# Tuning a minibinder against a Paraburkholderia MalM family protein

The target was a MalM family protein from Paraburkholderia. Its binding site consisted mainly of two stretches of strand and their adjoining loops, offering exposed backbone, an alanine-rich patch, a tryptophan and several basic side chains.

Target sequence: MSDSRICCKSLASIPTETLQIGEVRSVHFDAASSPVLRFPEGNGVFAAFRLPDQVPQSSLRIRTWLSSSVLPVATFVKPNAMFLDADFHIIDSPRDASLLLAAATWQGIYGEAMFAVPARAVYLIVYSGDARAKRLIVSSANGNRFAIPFAYSGNIDVTLSRSE

Starting binder, 81 residues: GATIDIEADGGRLLIQIRVRASDPEEVRRLWRALRRLRRRIIRETPRGELISADLYLIESEEDPEYVNFALFVKFRPRGSQ

Predicted complex (target, then binder):
């Protein structure tokens, strides 16, 4: 991802949308047109959210969807999350999580990552991480096996929920 | 063991089976059974009533404790035409 695409000089200048508990928020990333930031892992496309005030103990679920049913050209977005405090300082928390759930719905095939929401978190940046990360494997009925790579373009669903 | 989830609504059927990757004989047995079921659906559904029958085996490279099978079947809507 080119440095010329970087949108913003500071995290404080990024506009946010409010994310509600229980809401499924769909995000479309486009490597060519989505805003780009410099992250510690490299440049990535992103979406930024304001979290609800006084959120109880919470978790963040990110589903990343298979980009095409044509498996040889299919990709997934690598889901990373960065949490910021009220002063836009990065909270030290894991930004990358394993896709430990790989399943399907009527919307398609997805991988899923879970993140614990830090107690001080006020803002969330969801971004496409390092595309060199491990992949999802999808085999078709004919037995052909595809290692589906991560990409910067694709669709994700972000859900904030209470931990139980 | 295996966990089976079946979702059905107005002309759509999704069968999902989650099975431990550490049991390769069960994985193979279930895969073959689902491939057989898919072929039966294609053969036995009246002509023009089946839109698609797509079967996938899904796993994560990072730490795939489980394998997930998904069979998507779509039929033409009832009472339409």
């Amino acid at each position: 991802m080119s440095d010329s695409r970087i949108c913003c000089k500071s995290l404080a200048s990024i506009p946010t949308e409010t994310l509600q508990i229980g809401e499924v928020r769909s995000v479309h990333f486009d490597a060519a047109s989505s805003p780009v930031l410099r992250f510690p892992e490299g440049n990535g496309v992103f979406a930024a959210f304001r979290l609800p005030d006084q959120v109880p103990q919470s978790s963040l679920r990110i589903r990343t969807w298979l980009s095409s049913s044509v498996l040889p050209v299919a990709t997934f977005v690598k889901p990373n999350a960065m949490f910021l405090d009220a002063d836009f300082h990065i909270i030290d928390s894991p930004r990358d999580a394993s896709l430990l759930l790989a399943a399907a719905t009527w919307q398609g095939i997805y991988g899923e990552a879970m993140f614990a929401v830090p107690a001080r978190a006020v803002y969330l940046i969801v971004y496409s991480g390092d595309a060199r990360a491990k992949r999802l494997i999808v085999s078709s009925a004919n037995g052909n096996r595809f290692a589906i790579p991560f990409a910067y373009s694709g669709n994700i669903d972000v859900t904030l929920s209470r931990s139980e | 063991g295996a966990t089976i989830d079946i979702e059905a609504d107005g002309g759509r059927l999704l069968i999902q089976i989650r099975v431990r990757a550490s049991d390769p004989e069960e994985v193979r047995r279930l895969w073959r059974a689902l491939r057989r079921l898919r072929r039966r659906i294609i053969r036995e559904t009246p002509r023009g009533e089946l839109i698609s029958a797509d079967l996938y085996l899904i796993e994560s490279e990072e730490d795939p404790e489980y394998v997930n099978f998904a069979l998507f079947v779509k039929f033409r809507p009832r009472g339409s035409q």

Every structure and outcome here reflects how a computational model saw the interface, and none was measured in a lab.

In the starting design, the binder's third strand ran along the target, with L55, L57, E59 and loop residue E61 making backbone hydrogen bonds to target A141, S139, I137 and R135, respectively. Binder Y56 and I58 covered nonpolar surface around target I109, while binder R12, L14, F72 and K74 gathered around target W106. Each candidate was made from the best design so far, called the current lead.

## Candidate 1: R12D + I58V

Relative to the starting design, predicted binding was essentially unchanged. On the binder's second strand, D12 still touched target W106, as arginine had. On the third, V58 kept isoleucine's contacts with target A102, A103 and I109 and added V138, suggesting that this patch could accommodate either branched hydrophobic residue. Neither mutation was kept.

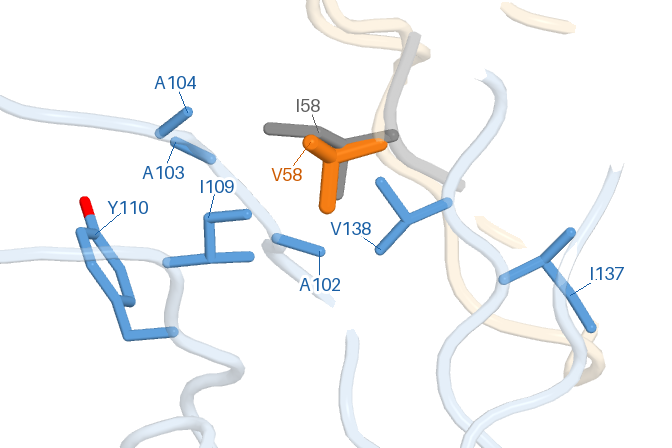
I58V near target A102, A103, I109 and V138, with the old side chain gray, the new one orange and target residues blue. Dashes in these pictures mark polar contacts in a single prediction; the text counts only contacts that most of the models share.

## Candidate 2: Q16H

Q16H had lower predicted affinity than the current lead. Glutamine, on the second strand, had rested against target A104 and hydrogen-bonded to its backbone. Histidine touched target A102 instead and lost that bond, probably because its rigid ring could not place a donor where the flexible amide had. Q16 stayed.

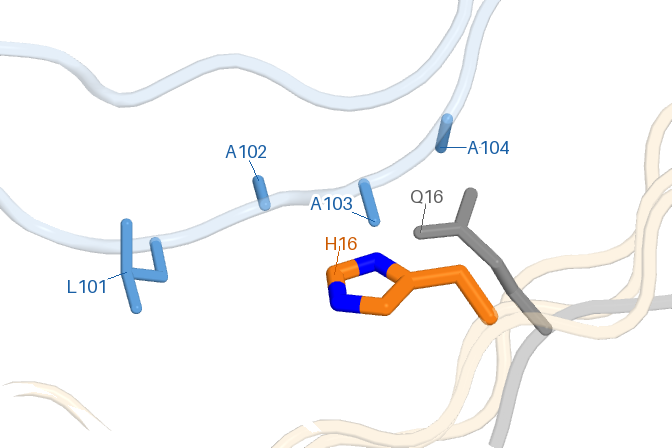
Q16H beside target L101, A102, A103 and A104.

## Candidate 3: L57K

Carrying L57K, the binder was predicted to bind better than the current lead. Lysine preserved the third strand's backbone bond to target S139 and also lay against that residue. Elsewhere, binder E61 gained a salt bridge to target R135. A flexible chain with a charged tip may have suited the polar serine better than leucine did. This became the current lead.

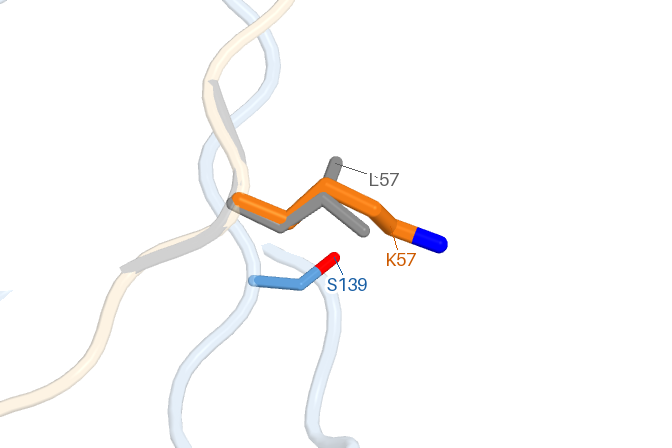
L57K beside target S139.

## Candidate 4: L14I + K57H

With this pair, predicted binding deteriorated sharply relative to the current lead. Second-strand L14 had contacted target T105 and W106, and K57 had contacted target S139. The mutant could not be placed reliably on the target, so there were no new contacts to interpret. Either change in side-chain shape could have been responsible, and both were dropped.

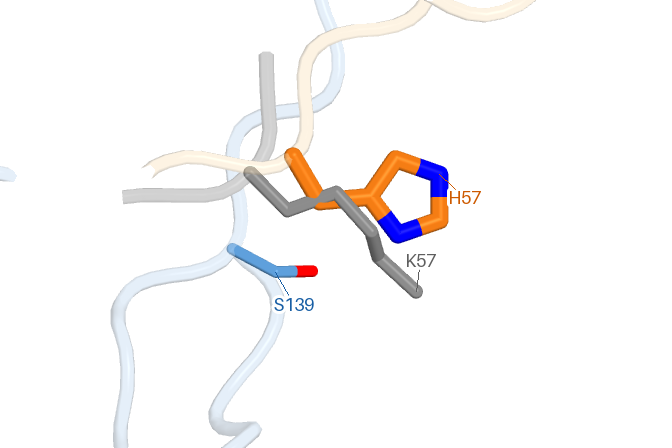
K57H with target S139.

## Candidate 5: W31S + E61Q + E62L

This variant's predicted affinity was far lower than the current lead's. W31, on the binder's first helix, had covered target S140 and A141. In the binder's loop, E61 had formed a salt bridge with target R135, and E62 had contacted target S98, L99 and K134. No dependable binding arrangement emerged for the mutant. Removing a large ring and two acids near basic residues plausibly weakened both ends of the paired strand, but the effects could not be separated. The lead stayed.

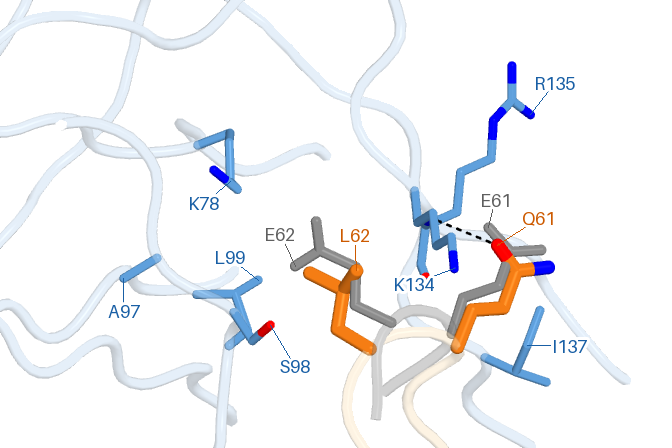
E61Q and E62L near target K78, S98, L99, K134 and R135.

## Candidate 6: Q16A + P24R + K57L

With these mutations, the binder was expected to bind worse than the current lead. Alanine lost Q16's hydrogen bond and contact with target A104, and leucine at 57 retained only the backbone bond to target S139. Binder position 24, in the first helix, made no lasting contact before or after. The result fitted the earlier single mutations at 16 and 57, though it isolated neither. Nothing was carried forward.

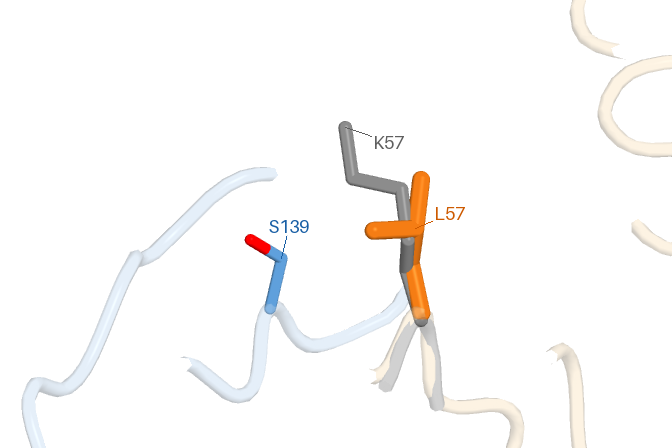
K57L next to target S139.

## Candidate 7: R12W + D63F

Predicted binding deteriorated against the current lead. Unlike arginine, W12 only grazed target W106, while loop position 63 traded a marginal contact with target L100 for one with L99. Binder L14 also lost target W106, and binder Q16 lost its hold on target A104. The added rings apparently found little to grip and may have disturbed nearby contacts. Both were discarded.

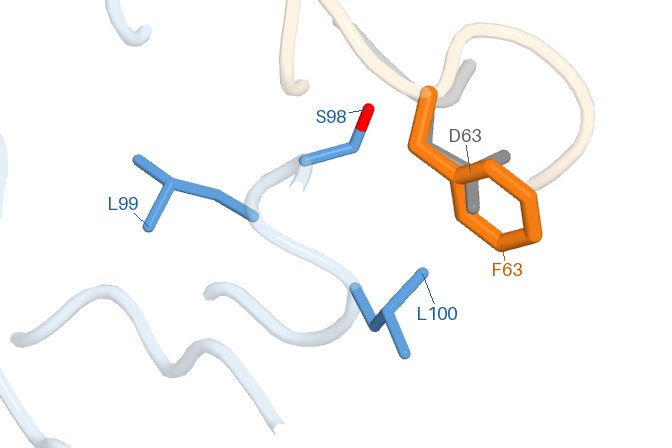
D63F beside target S98, L99 and L100.

## Candidate 8: E7V + R12I

Modelled affinity was far lower than for the current lead. First-strand E7 had brushed target W106, whereas valine made no steady contact. I12 still touched that tryptophan, but the binder shifted, separating its L14 from target T105 and W106 and breaking its Q16 bond to target A104. The loss may have come from this repositioning, which could not be assigned to either mutation. The lead was retained.

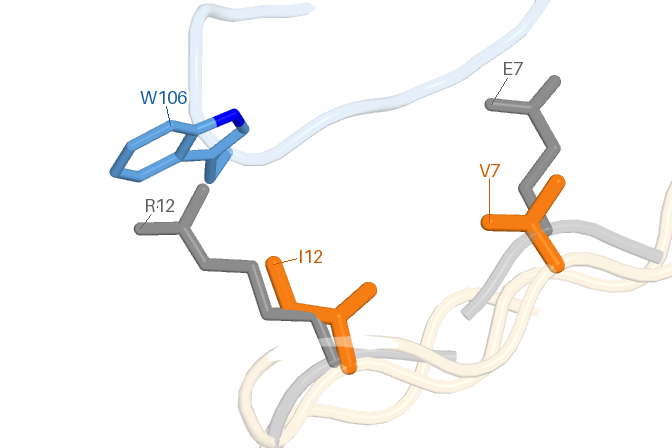
E7V and R12I around target W106, with the old binder laid onto the new pose.

## Candidate 9: A8V + I58V + E61R

Carrying this set, the binder was predicted to bind far worse than the current lead. First-strand position 8 stayed out of contact, and V58 behaved as in candidate 1. R61 kept the backbone pairing with target R135 but lost glutamate's salt bridge and additional hydrogen bond there, along with the contact to target K134. Reversing the charge beside two basic residues was the likeliest cause, although A8V might have affected the fold. The set was dropped.

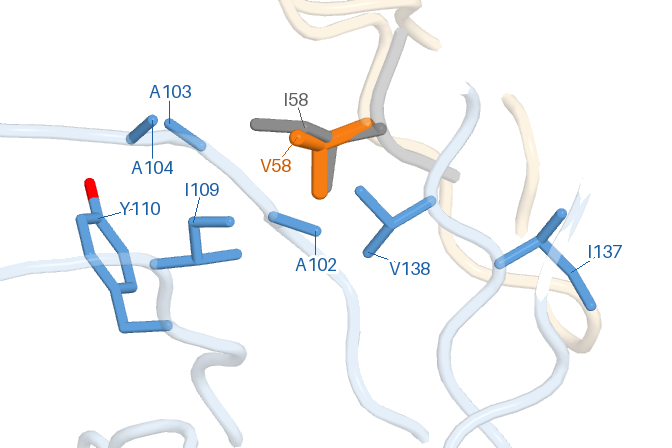
I58V among target A102, A103, A104, I109 and V138.

## Candidate 10: K57Y

With K57Y, predicted binding fell steeply from the current lead. Tyrosine kept both the backbone bond and the contact with target S139, but binder W31 lost target S140 and A141. The bulky ring may have crowded the helix that carried W31, disrupting a neighbor's contacts while preserving its own. K57 stayed.

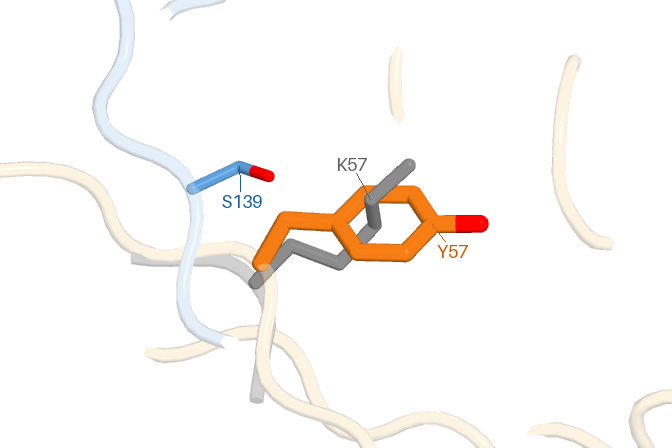
K57Y alongside target S139.

## Candidate 11: S60K + E61Y + F72L

Computed affinity was far below the current lead's. Third-strand S60 had hydrogen-bonded to the backbone of target L99, whereas lysine only skimmed that area. Y61 kept the backbone pairing with target R135 but lost the salt bridge and additional hydrogen bond. On the fourth strand, L72 held target T105 and W106 but no longer reached A104. The lost polar interactions probably mattered, and a salt bridge gained between binder E59 and target R145 did not compensate. None was kept.

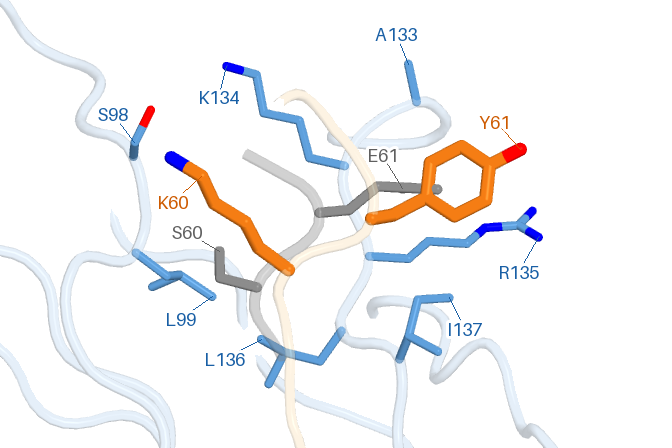
S60K and E61Y near target S98, L99, K134, R135 and I137.

## Candidate 12: R35K + E59H

With this pair, the binder was predicted to bind better than the current lead. In the first helix, K35 gave up arginine's hydrogen bond to the backbone of target A141 and hardly reached it. On the third strand, H59 kept glutamate's backbone bond and contact with target I137. Binder Y56 exchanged target I109 for S140. These contacts did not explain the gain. Both mutations entered the current lead.

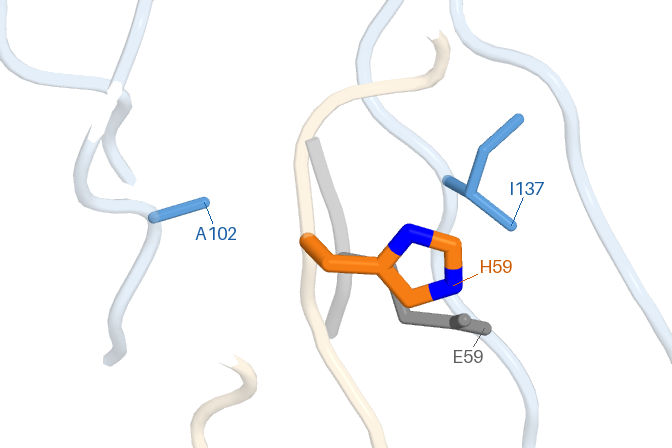
E59H with target A102 and I137.

## Candidate 13: H59E + E62D + D63N

Predicted binding improved relative to the current lead. In the binder's loop, E62 had only brushed target K134. The shorter D62 formed a salt bridge with target K78, nestled against S98, L99 and K134, and hydrogen-bonded to the L99 backbone. Binder D63 had lacked a steady partner, but N63 contacted target L100 and bonded to its backbone. Position 59 returned to glutamate, keeping only its backbone bond to target I137.

Short polar side chains seemed to seat this loop more closely, though no mutation could be credited alone. This became the current lead.

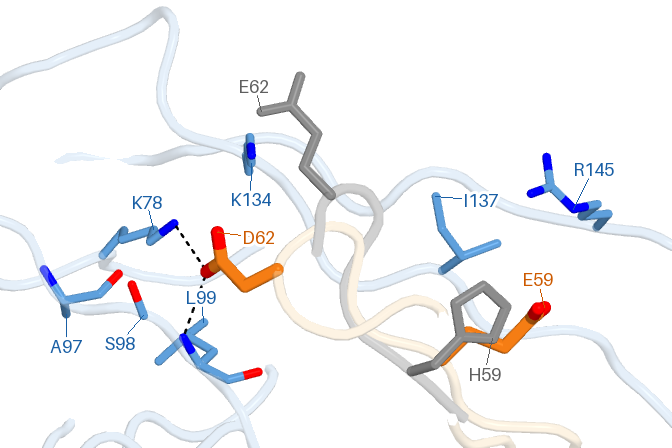
E62D and H59E near target K78, S98, L99, K134, I137 and R145.

## Candidate 14: K57A + E59A + D62Q

This variant had far lower predicted affinity than the current lead. Both alanines preserved the strand's backbone bonds, but A57 lost lysine's additional contact with target S139. Neutral Q62 kept the hydrogen bond to target L99 while losing the salt bridge to target K78. Backbone pairing apparently could not make up for the lost side-chain interactions, and the lead stayed.

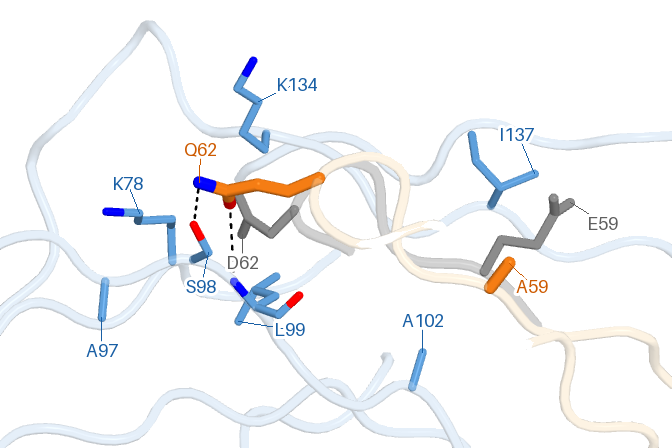
D62Q and E59A near target K78, S98, L99, K134 and I137.

## Candidate 15: E59K + S60T

Carrying these mutations, the binder was expected to bind far worse than the current lead. K59 kept the backbone bond to target I137 and added contact with it. T60 touched target L99 but lost serine's hydrogen bond, and binder E61 lost target K134. Threonine's extra methyl may have misaligned its hydroxyl, or lysine may have been unwelcome near target R145. Neither was retained.

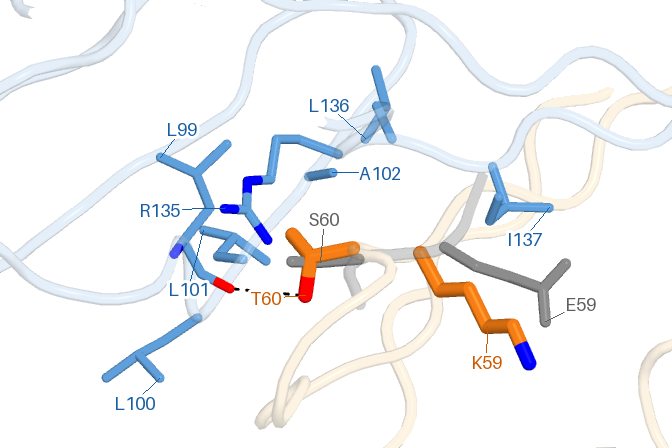
E59K and S60T beside target L99, L100, R135 and I137.

## Candidate 16: E61D

With E61D, predicted binding deteriorated greatly relative to the current lead. Glutamate had lain against target K134, R135 and I137 and made an additional hydrogen bond to the R135 backbone. Aspartate kept only the backbone pairing, and a new salt bridge from binder D62 to target K134 did not offset the loss. Since the charge was unchanged, this single mutation suggested that reach mattered here. E61 stayed.

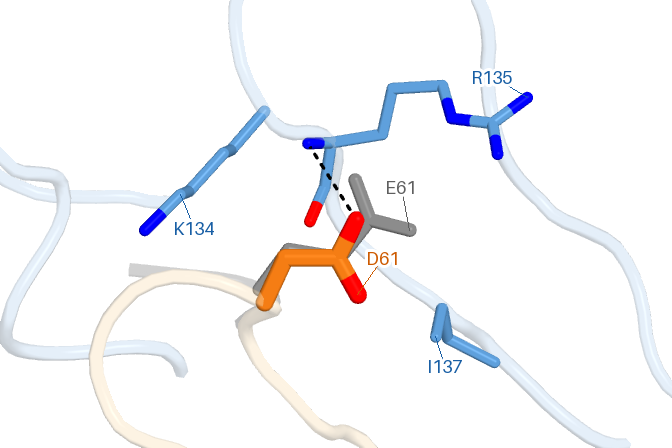
E61D with target K134, R135 and I137.

## The final design: R35K + L57K + E62D + D63N

Candidate 13 was the best overall. It was predicted to bind far better than the starting design, with a confidently modelled interface.

Final sequence: GATIDIEADGGRLLIQIRVRASDPEEVRRLWRALKRLRRRIIRETPRGELISADLYKIESEDNPEYVNFALFVKFRPRGSQ

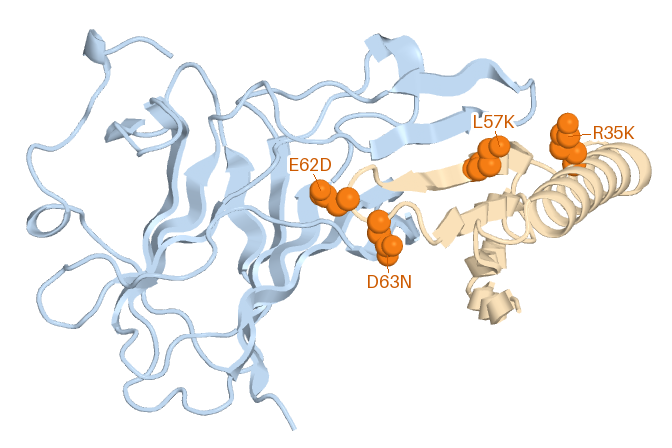
The final complex, with the target pale blue, the binder pale orange and side chains that differ from the start as orange spheres.

## What this target wanted from a binder

The predictions favored a strand paired with the target backbone from R135 to A141 through binder positions 55, 57, 59 and 61. Hydrophobic Y56 and I58 covered the adjacent nonpolar patch, with valine apparently tolerated at 58. Lysine was preferred to leucine or tyrosine at 57, while both glutamate and histidine appeared in leads at 59.

At the strand's end, the favored binder had small S60 and amide N63 bonding to target backbone, a full-length glutamate at 61 beside target K134 and R135, and a short acid at 62 facing target K78. On the flanks, it kept the Q16 amide on target A104, aromatic W31 on target S140 and A141, and R12, L14 and F72 around target W106.

The clearest mutations to avoid, each tested alone, were Q16H, K57Y and E61D. With less certainty, the combined mutations argued against hydrophobic replacements at 12, lysine at 59, larger residues at 60 and removing the negative charge at 61 or 62.